Editing a nanobody against Maeo_0138

The target is protein Maeo_0138 from Methanococcus aeolicus.

Target sequence: MEKLSFEEGKFAVKFARINIECYLSGVHYVVDDLPPIFKKPRGVFTTLYTYPKRNLRGCIGIPEPVMPLIDALKEASISASVDDPRFPPVGRMELRDITIEISILTPPKLVEANSPADYLEKIKVGRDGLIIEYGTYRGLLLPQVPIEHNWDIGEYLANLCLKAGLPVDTWIKKKVNIYSFESQIFKELSPNGKIVEEK

Starting nanobody, numbered sequentially along the chain: QVQLVESGGGLVQAGGSLRLSCAASGSISSRHFMGWYRQAPGKQRELVAAINSLGSTNYGDFVKGRFTISRGNAKNTVYLQMNSLSVEDTAVYYCAALDMTTSDGGRSYWGQGTQVTVSS

A model of the two together, with the target as the first chain:
Amino acid sequence: MEKLSFEEGKFAVKFARINIECYLSGVHYVVDDLPPIFKKPRGVFTTLYTYPKRNLRGCIGIPEPVMPLIDALKEASISASVDDPRFPPVGRMELRDITIEISILTPPKLVEANSPADYLEKIKVGRDGLIIEYGTYRGLLLPQVPIEHNWDIGEYLANLCLKAGLPVDTWIKKKVNIYSFESQIFKELSPNGKIVEEK
Amino acid sequence: QVQLVESGGGLVQAGGSLRLSCAASGSISSRHFMGWYRQAPGKQRELVAAINSLGSTNYGDFVKGRFTISRGNAKNTVYLQMNSLSVEDTAVYYCAALDMTTSDGGRSYWGQGTQVTVSS
Repeated sequence: MEKLSFEEGKFAVKFARINIECYLSGVHYVVDDLPPIFKKPRGVFTTLYTYPKRNLRGCIGIPEPVMPLIDALKEASISASVDDPRFPPVGRMELRDITIEISILTPPKLVEANSPADYLEKIKVGRDGLIIEYGTYRGLLLPQVPIEHNWDIGEYLANLCLKAGLPVDTWIKKKVNIYSFESQIFKELSPNGKIVEEK
Repeated sequence: QVQLVESGGGLVQAGGSLRLSCAASGSISSRHFMGWYRQAPGKQRELVAAINSLGSTNYGDFVKGRFTISRGNAKNTVYLQMNSLSVEDTAVYYCAALDMTTSDGGRSYWGQGTQVTVSS
């Protein structure tokens, strides 16, 4: 799976901050010298936390790799700041009290399976995010979700089906496609401060 | 629960125009990112045009100003105006509603597709 380097992850976080700042100020942001990986389709989440209290302030993502990473990051960063319905829009001056975290999803890869039992062997709870596809039904769960709920692999797959709007046993009874991916997280330790990768 | 139904496809001569429509049945969150994607035989599905909840648009590079995405007043309908069509635009066109979601994951809704065929 193609992962970003630390320098590429730093670029993503710095871009997100400038993009939000420019958006809130009504200014166009044009980036030169775009690293090539940002031209490839990737899913991404932008998460905003208050500083220093670290309360959630916004979290919006485009989990499917349906547009170039740079475009997805543009949309997710702005949406996390002004279009998360749980929170009022971030104020221009408020951004100085906010830290930014960027989660970048690896390209989904088909899990090759000859039978449902192959999924149990090939999917690792805690490492793998999953996409299920059956006909027009499609759903996604991030790698951290089964850990947060203390699900085993069977529960993970059942809930993946539910997320897609499918009966819980569809992954057993029907020929489905399941894709796996991983997440990389890059974050500021303080507003506009040092950036680290979370392991 | 949510189904997307495309309409407006068909056969058109090169240089012609088509207008595609996509209507959602059921409730679509205002947070959905809506768009059009296409797939020609033997090719991967690719972005044609997308529009977010704030009205910002994104187009595939091949569009080159020929297509325009817009959203209906109720925001459960999306349109694609396609002008100056060429044979390379022949494909099945899919409507999608893609969840811009919070931290646990998301669901995307896809239509069955509408065939667009451009003859020379």

All structures and outcomes here come from computation rather than measurement.

The first mutant carries Arg107Phe in the binder's CDR3 loop. The starting design has no reliable placement on the target, so Arg107 has no assignable partner. As a result of this edit, predicted affinity is neither gained nor lost. Trading a positive charge for an aromatic ring leaves the binder unplaced, and the start remains the parent sequence.

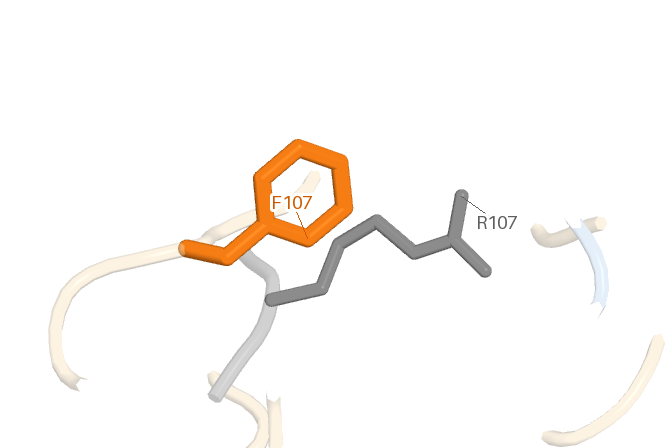
Arg107Phe, with the old binder overlaid on the new pose, shows the old side chain in gray and the new in orange, with no target residue (blue in other close-ups) near enough to draw. Each close-up shows one of several predicted models, with close polar atoms joined by dashes; the text follows the consensus of the predictions, so the two can differ.

Next come Met100Phe and Ser103Pro, at CDR3 positions that also lack defined partners. With these in place, the binder is expected to bind as poorly as before. An aromatic ring and a stiffer backbone are not enough to settle it, and neither edit is kept.

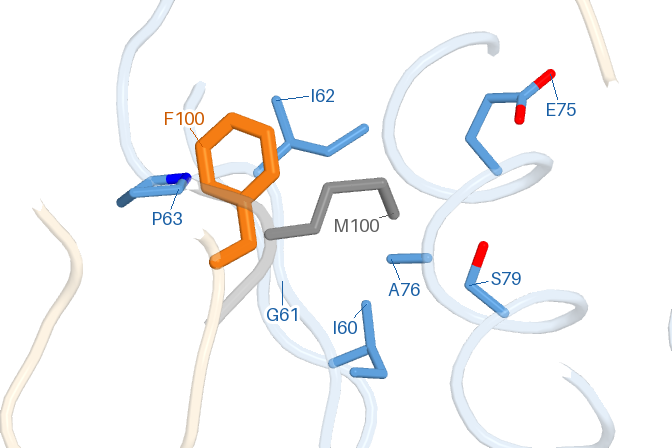
Met100Phe is shown with target Gly61, Ile62, Pro63 and Glu75.

Asp99Arg, Thr101Val and Arg107Gln rearrange charge and remove a hydroxyl in the same unplaced loop. Set against the parent sequence, this mutant is predicted to be an equally poor binder. No dependable interface emerges, so the start stays.

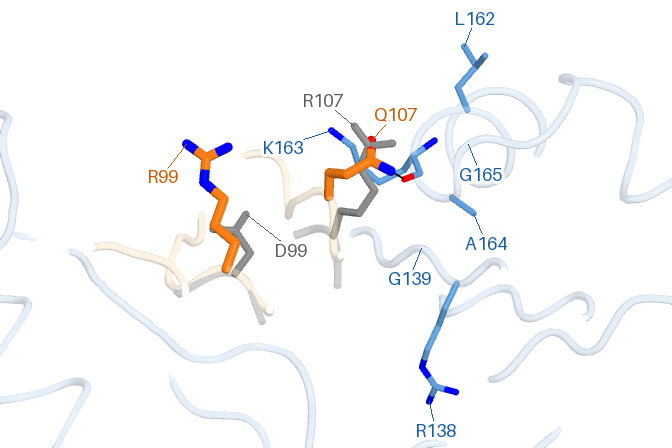
Arg107Gln and Asp99Arg are shown with target Arg138, Leu162 and Lys163.

Leu98Phe, Met100Phe and Thr102Asn again replace CDR3 residues without known partners. Due to these edits, the modelled interaction is reinforced, and this mutant becomes the parent sequence. Phe98 lies against target Glu64 and Val66, Phe100 covers target Gly61, Ile62 and Pro63, and Asn102 grazes target Phe45 and Lys163. The two rings plausibly anchor the loop on a largely nonpolar stretch, though no edit can take sole credit.

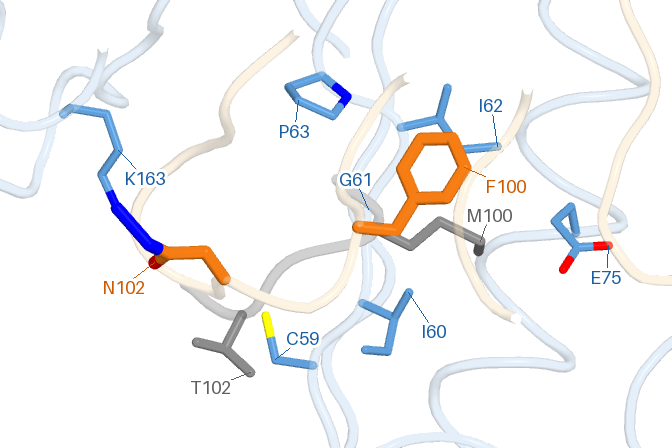
Met100Phe and Thr102Asn are shown with target Gly61, Ile62, Pro63 and Lys163.

Asn58Leu changes a CDR2 residue resting on target Met67 and Asp71, while Ser103Tyr changes one touching target Cys59. The resulting binder is predicted to be tighter than the parent sequence, and both edits carry forward. Leu58 keeps the same neighbors, and Tyr103 adds contact with target Phe45 and a hydrogen bond to target Glu148. The ring's longer reach may help, as may a new hydrogen bond from binder Arg107 to the backbone of target Leu162.

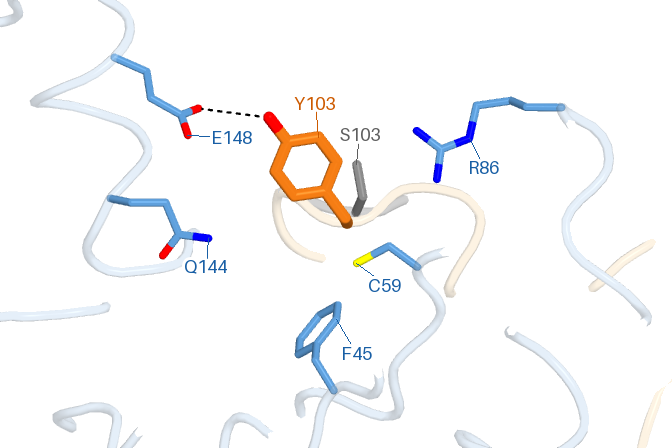
Ser103Tyr is shown with target Phe45, Cys59 and Glu148.

The next mutant combines Phe33Tyr in CDR1 with Tyr103Pro and Gly106Ala in CDR3. Phe33 touches target Met67, Tyr103 has the partners just described, and Gly106 shares a backbone hydrogen bond with target Leu140. As a result of these edits, predicted affinity decreases, and they are dropped. Tyr33 moves to target Glu75, and Ala106 keeps the backbone bond. Pro103 gives up target Phe45 and Glu148 for Leu56 and Gln144. Binder Phe98 and Phe100 lose target Val66 and Ile62 respectively, suggesting a less snugly seated loop.

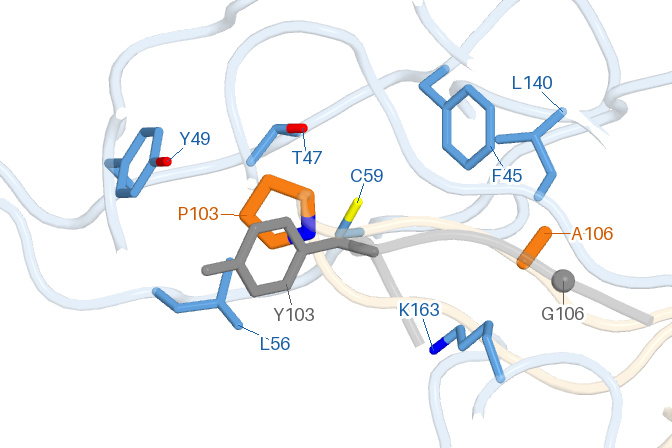
Tyr103Pro and Gly106Ala are shown with target Phe45, Leu56, Cys59 and Leu140.

Asn52Arg replaces a CDR2 residue hydrogen-bonded to target Glu75, and Tyr103Met removes the ring beside target Phe45. With both in place, the prediction is that binding is probably worse, so the parent sequence stays. Arg52 forms a salt bridge with Glu75, but Met103 loses target Phe45 and Glu148. Binder Asp104 also leaves its salt bridge with target Lys163 and nears the like-charged Glu148, which may offset the gain.

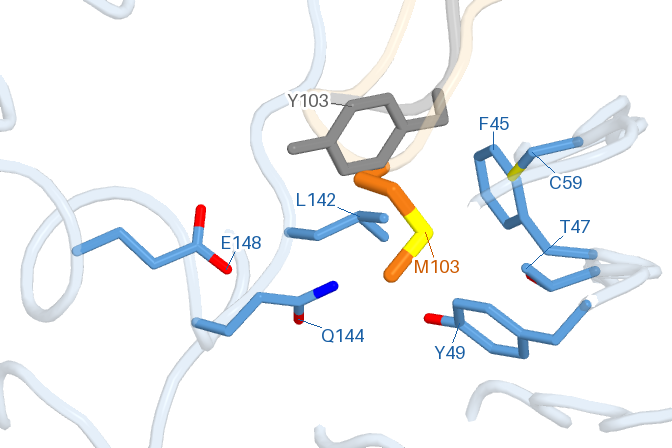
Tyr103Met is shown with target Phe45, Cys59, Gln144 and Glu148.

Arg31Lys, Phe33Tyr, Leu54Asp and Tyr103Pro span all three binding loops. On the target, the old residues at 31 and 54 touch Asp83, that at 33 touches Met67, and that at 103 meets Phe45, Cys59 and Glu148. Set against the parent sequence, this mutant is a weaker predicted binder and is discarded. It docks differently, with Pro103 over target Pro85 and Arg86. Asp54 pairs with target Lys74 but sits near target Glu75, a possible source of repulsion.

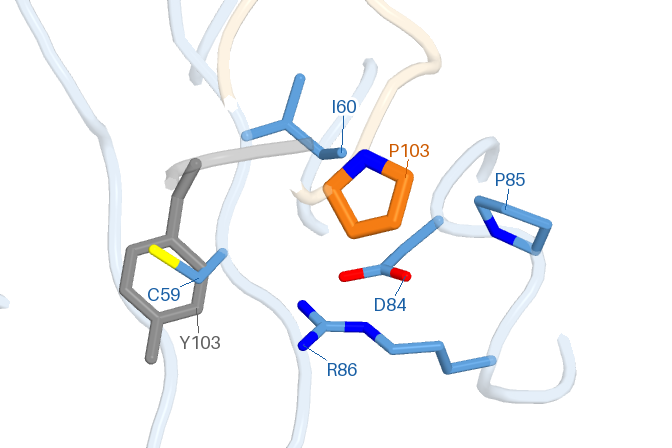
Tyr103Pro is shown with target Pro85 and Arg86, the old binder overlaid on the new pose.

Leu58Asn restores asparagine beside target Met67 and Asp71. It comes with Asp104Ile, replacing a residue that forms a salt bridge with target Lys163 and a backbone hydrogen bond with target Leu142. Due to these edits, the modelled interaction is severely undermined, and neither is kept. The binder no longer docks reliably. Since an earlier design docks with Asn58, losing the aspartate at 104 is the likelier cause.

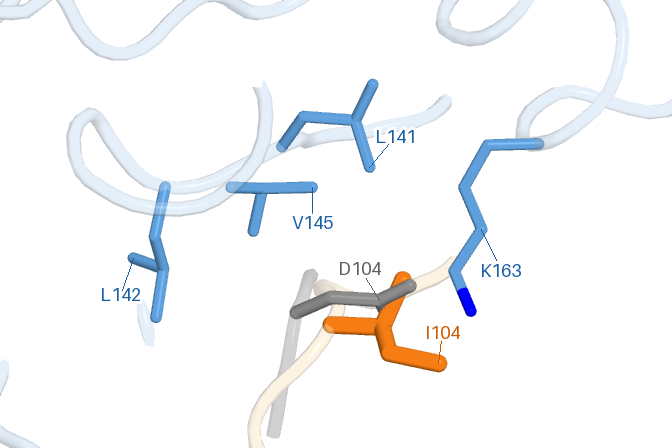
Asp104Ile is shown with target Leu142, Val145 and Lys163.

Phe33Tyr, Tyr103Pro and Gly106Ala now return together with Asp99Arg. Asp99 has no steady partner, while the other old residues contact target Met67, Phe45, Cys59, Glu148 and Leu140. The resulting binder is predicted to be far tighter and becomes the parent sequence. Its pose shifts, setting Pro103 against target Phe45, Cys59 and Leu142, and Ala106 against target Pro63. Binder Phe98 and Phe100 both gain target Met67.

Only Asp99Arg separates this mutant from the earlier triple, so it makes the difference in this background. Yet Arg99 merely brushes target Gly61 and Ile62. Its effect may be indirect, letting the loop bury its nonpolar side chains more fully.

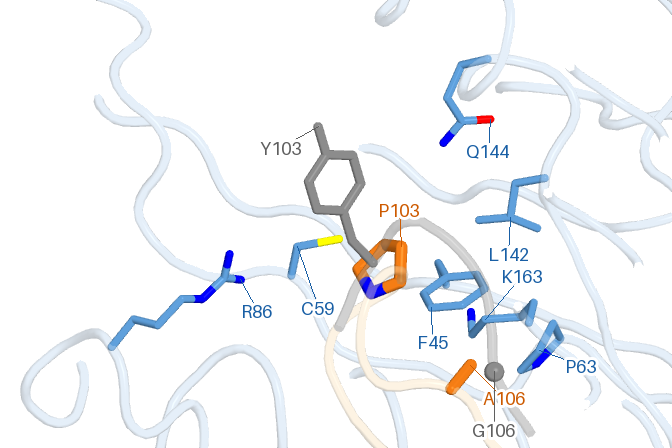
Tyr103Pro and Gly106Ala are shown with target Phe45, Cys59, Pro63 and Leu142.

Phe100Tyr, Thr101Tyr, Asn102Trp and Ala106Glu all enlarge CDR3 side chains. Phe100 nestles among target Gly61, Ile62, Met67, Ala72, Glu75 and Ala76, and the others meet target Gly61, Arg86 and Pro63 respectively. As a result of these edits, predicted affinity falls sharply, and they are rejected. No reliable placement remains. Added bulk and polarity may not fit this close, largely nonpolar surface.

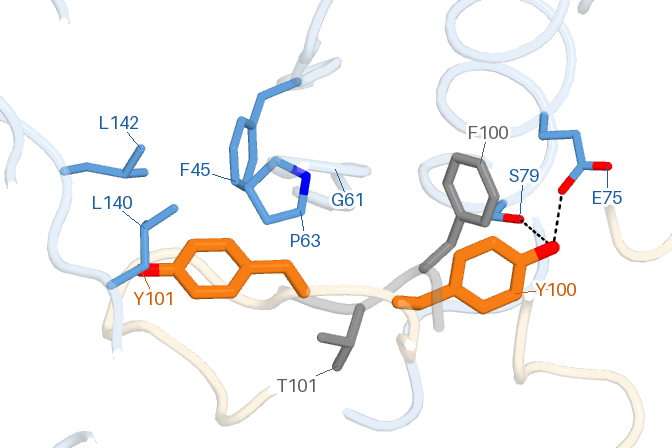
Phe100Tyr and Thr101Tyr are shown with target Phe45, Gly61, Pro63 and Glu75.

Phe100Leu changes the ring in that same pocket, Pro103Arg the residue against target Phe45, Cys59 and Leu142, and Ala106Ser the one beside target Pro63. With these edits, predicted affinity is lost relative to the parent sequence, which stays. Leu100 reaches only target Ile60, Ile62 and Glu75. Arg103 trades the nonpolar patch for a salt bridge with target Glu148, and Ser106 adds a backbone hydrogen bond with target Leu140. The new polar links apparently do not repay the lost packing.

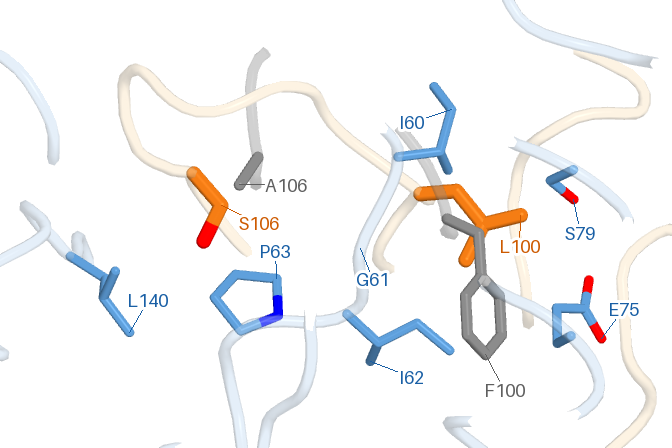
Phe100Leu and Ala106Ser are shown with target Ile60, Ile62, Pro63, Glu75 and Leu140.

Tyr33Lys alters a residue that skims target Glu75, and Leu58Tyr one that rests on target Met67 and Asp71. With these in place, the binder is expected to bind far worse, and the parent sequence stands. Although lysine could in principle pair with Glu75, the binder's position becomes uncertain, leaving no contacts to show which edit is responsible.

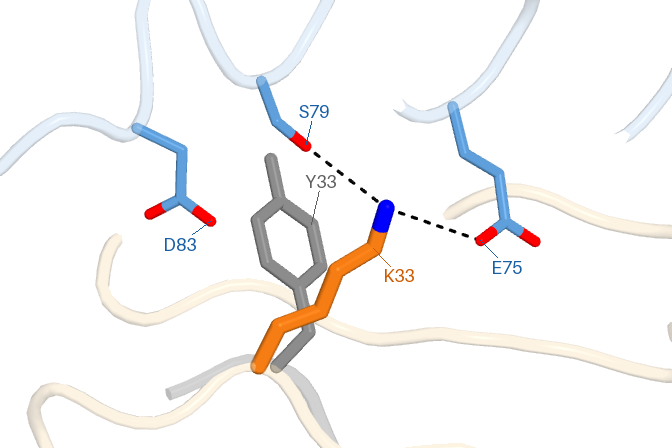
Tyr33Lys is shown with target Glu75, Ser79 and Asp83, the old binder overlaid on the new pose.

Pro103Met replaces the proline beside target Phe45, Cys59 and Leu142, while Ser108Lys replaces a CDR3 serine hydrogen-bonded to target Glu64. Set against the parent sequence, this mutant is a much weaker predicted binder and is dropped. It finds no dependable pose. The loop may need proline's rigidity, or lysine may be too long for the serine's place.

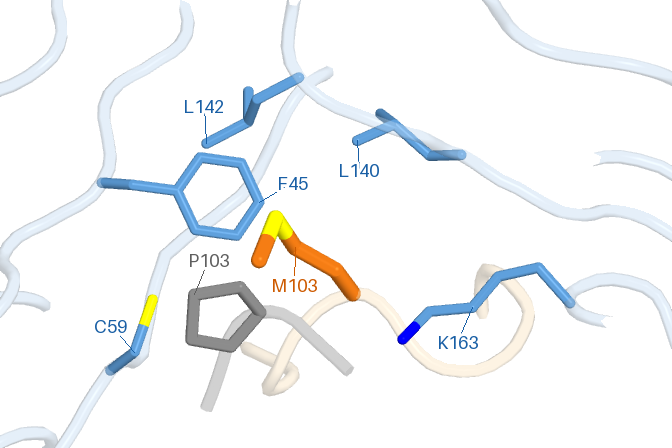
Pro103Met is shown with target Phe45, Cys59 and Leu142.

Thr101Phe changes a residue whose backbone bonds to that of target Gly61, and Pro103Ile changes the same proline. Due to these edits, the modelled interaction is badly undermined, and neither carries forward. The binder again fails to settle. Both new side chains are nonpolar, which suggests that this surface needs a particular shape as well as hydrophobicity.

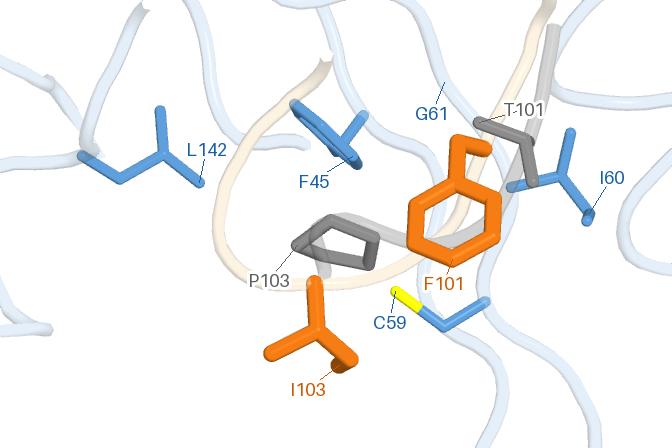
Pro103Ile and Thr101Phe are shown with target Phe45, Cys59, Gly61 and Leu142.

Arg31Asn, Phe100Thr, Arg107Glu and Ser108Gln come together. Arg31 forms a salt bridge with target Asp83, Phe100 fills its pocket, Arg107 grazes target Lys163, and Ser108 bonds to target Glu64. The resulting binder is predicted to be far looser, so the parent sequence remains. No trustworthy interface is left to inspect, but removing both the buried ring and the salt bridge is a plausible cause.

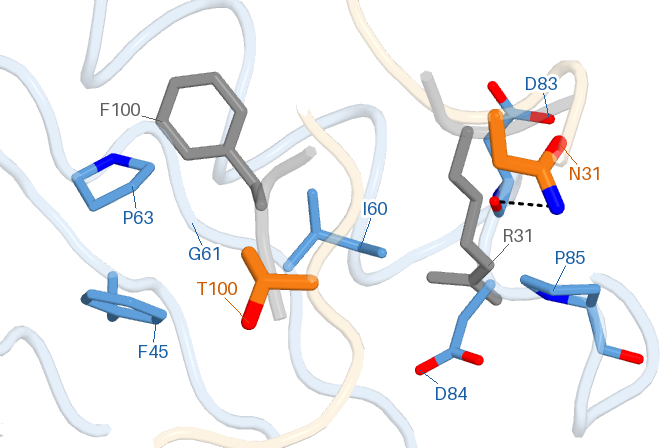
Phe100Thr and Arg31Asn are shown with target Gly61, Pro63 and Asp83, the old binder overlaid on the new pose.

Leu58Ser alone replaces the CDR2 leucine lying on target Met67 and Asp71. As a result of this edit, predicted affinity increases, and it is kept. Ser58 hydrogen-bonds to Asp71, and binder framework residue Leu47 gains contact with target Pro68. A small hydroxyl side chain likely suits the carboxylate better than leucine does, and may let the framework draw closer.

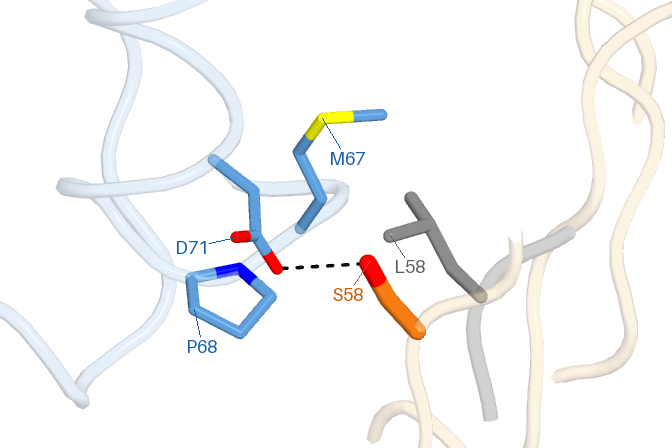
Leu58Ser is shown with target Met67, Pro68 and Asp71.

This last mutant is the best overall, with a confidently modelled interface and far better predicted binding than the start. It carries Phe33Tyr, Asn58Ser, Leu98Phe, Asp99Arg, Met100Phe, Thr102Asn, Ser103Pro and Gly106Ala.

Final sequence: QVQLVESGGGLVQAGGSLRLSCAASGSISSRHYMGWYRQAPGKQRELVAAINSLGSTSYGDFVKGRFTISRGNAKNTVYLQMNSLSVEDTAVYYCAAFRFTNPDGARSYWGQGTQVTVSS

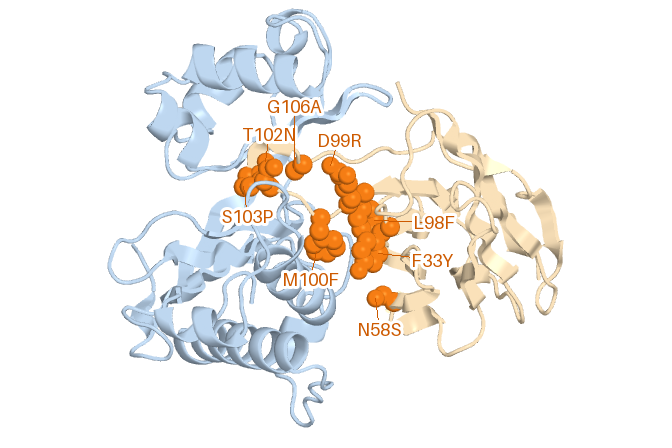
The final complex is shown with the target in pale blue, the binder in pale orange, and side chains that differ from the start as orange spheres.

The predictions favor a binder with a close-fitting nonpolar core in CDR3. Phenylalanines at 98 and 100 cover the region around target Ile62 and Met67, proline at 103 meets target Phe45, Cys59 and Leu142, and a small alanine at 106 rests on target Pro63. This arrangement appears with arginine at 99, despite that residue's slight contact, so the positions are best judged together.

Around the core, the predictions favor polar partners for the target's acids: binder Arg31 for Asp83, Tyr33 for Glu75, Ser58 for Asp71 and Ser108 for Glu64. Binder Thr101 and Asp104 add hydrogen bonds through their backbones, while framework Tyr37 and Leu47 hold the target stretch from Val66 to Pro68.

The predictions disfavor replacing Phe100, adding bulky rings at 58, 101 or 102, making 104 nonpolar, lengthening Ser108, or removing Pro103 once the loop is seated. Each of these warnings comes from mutants with several edits, so none is established for a single position.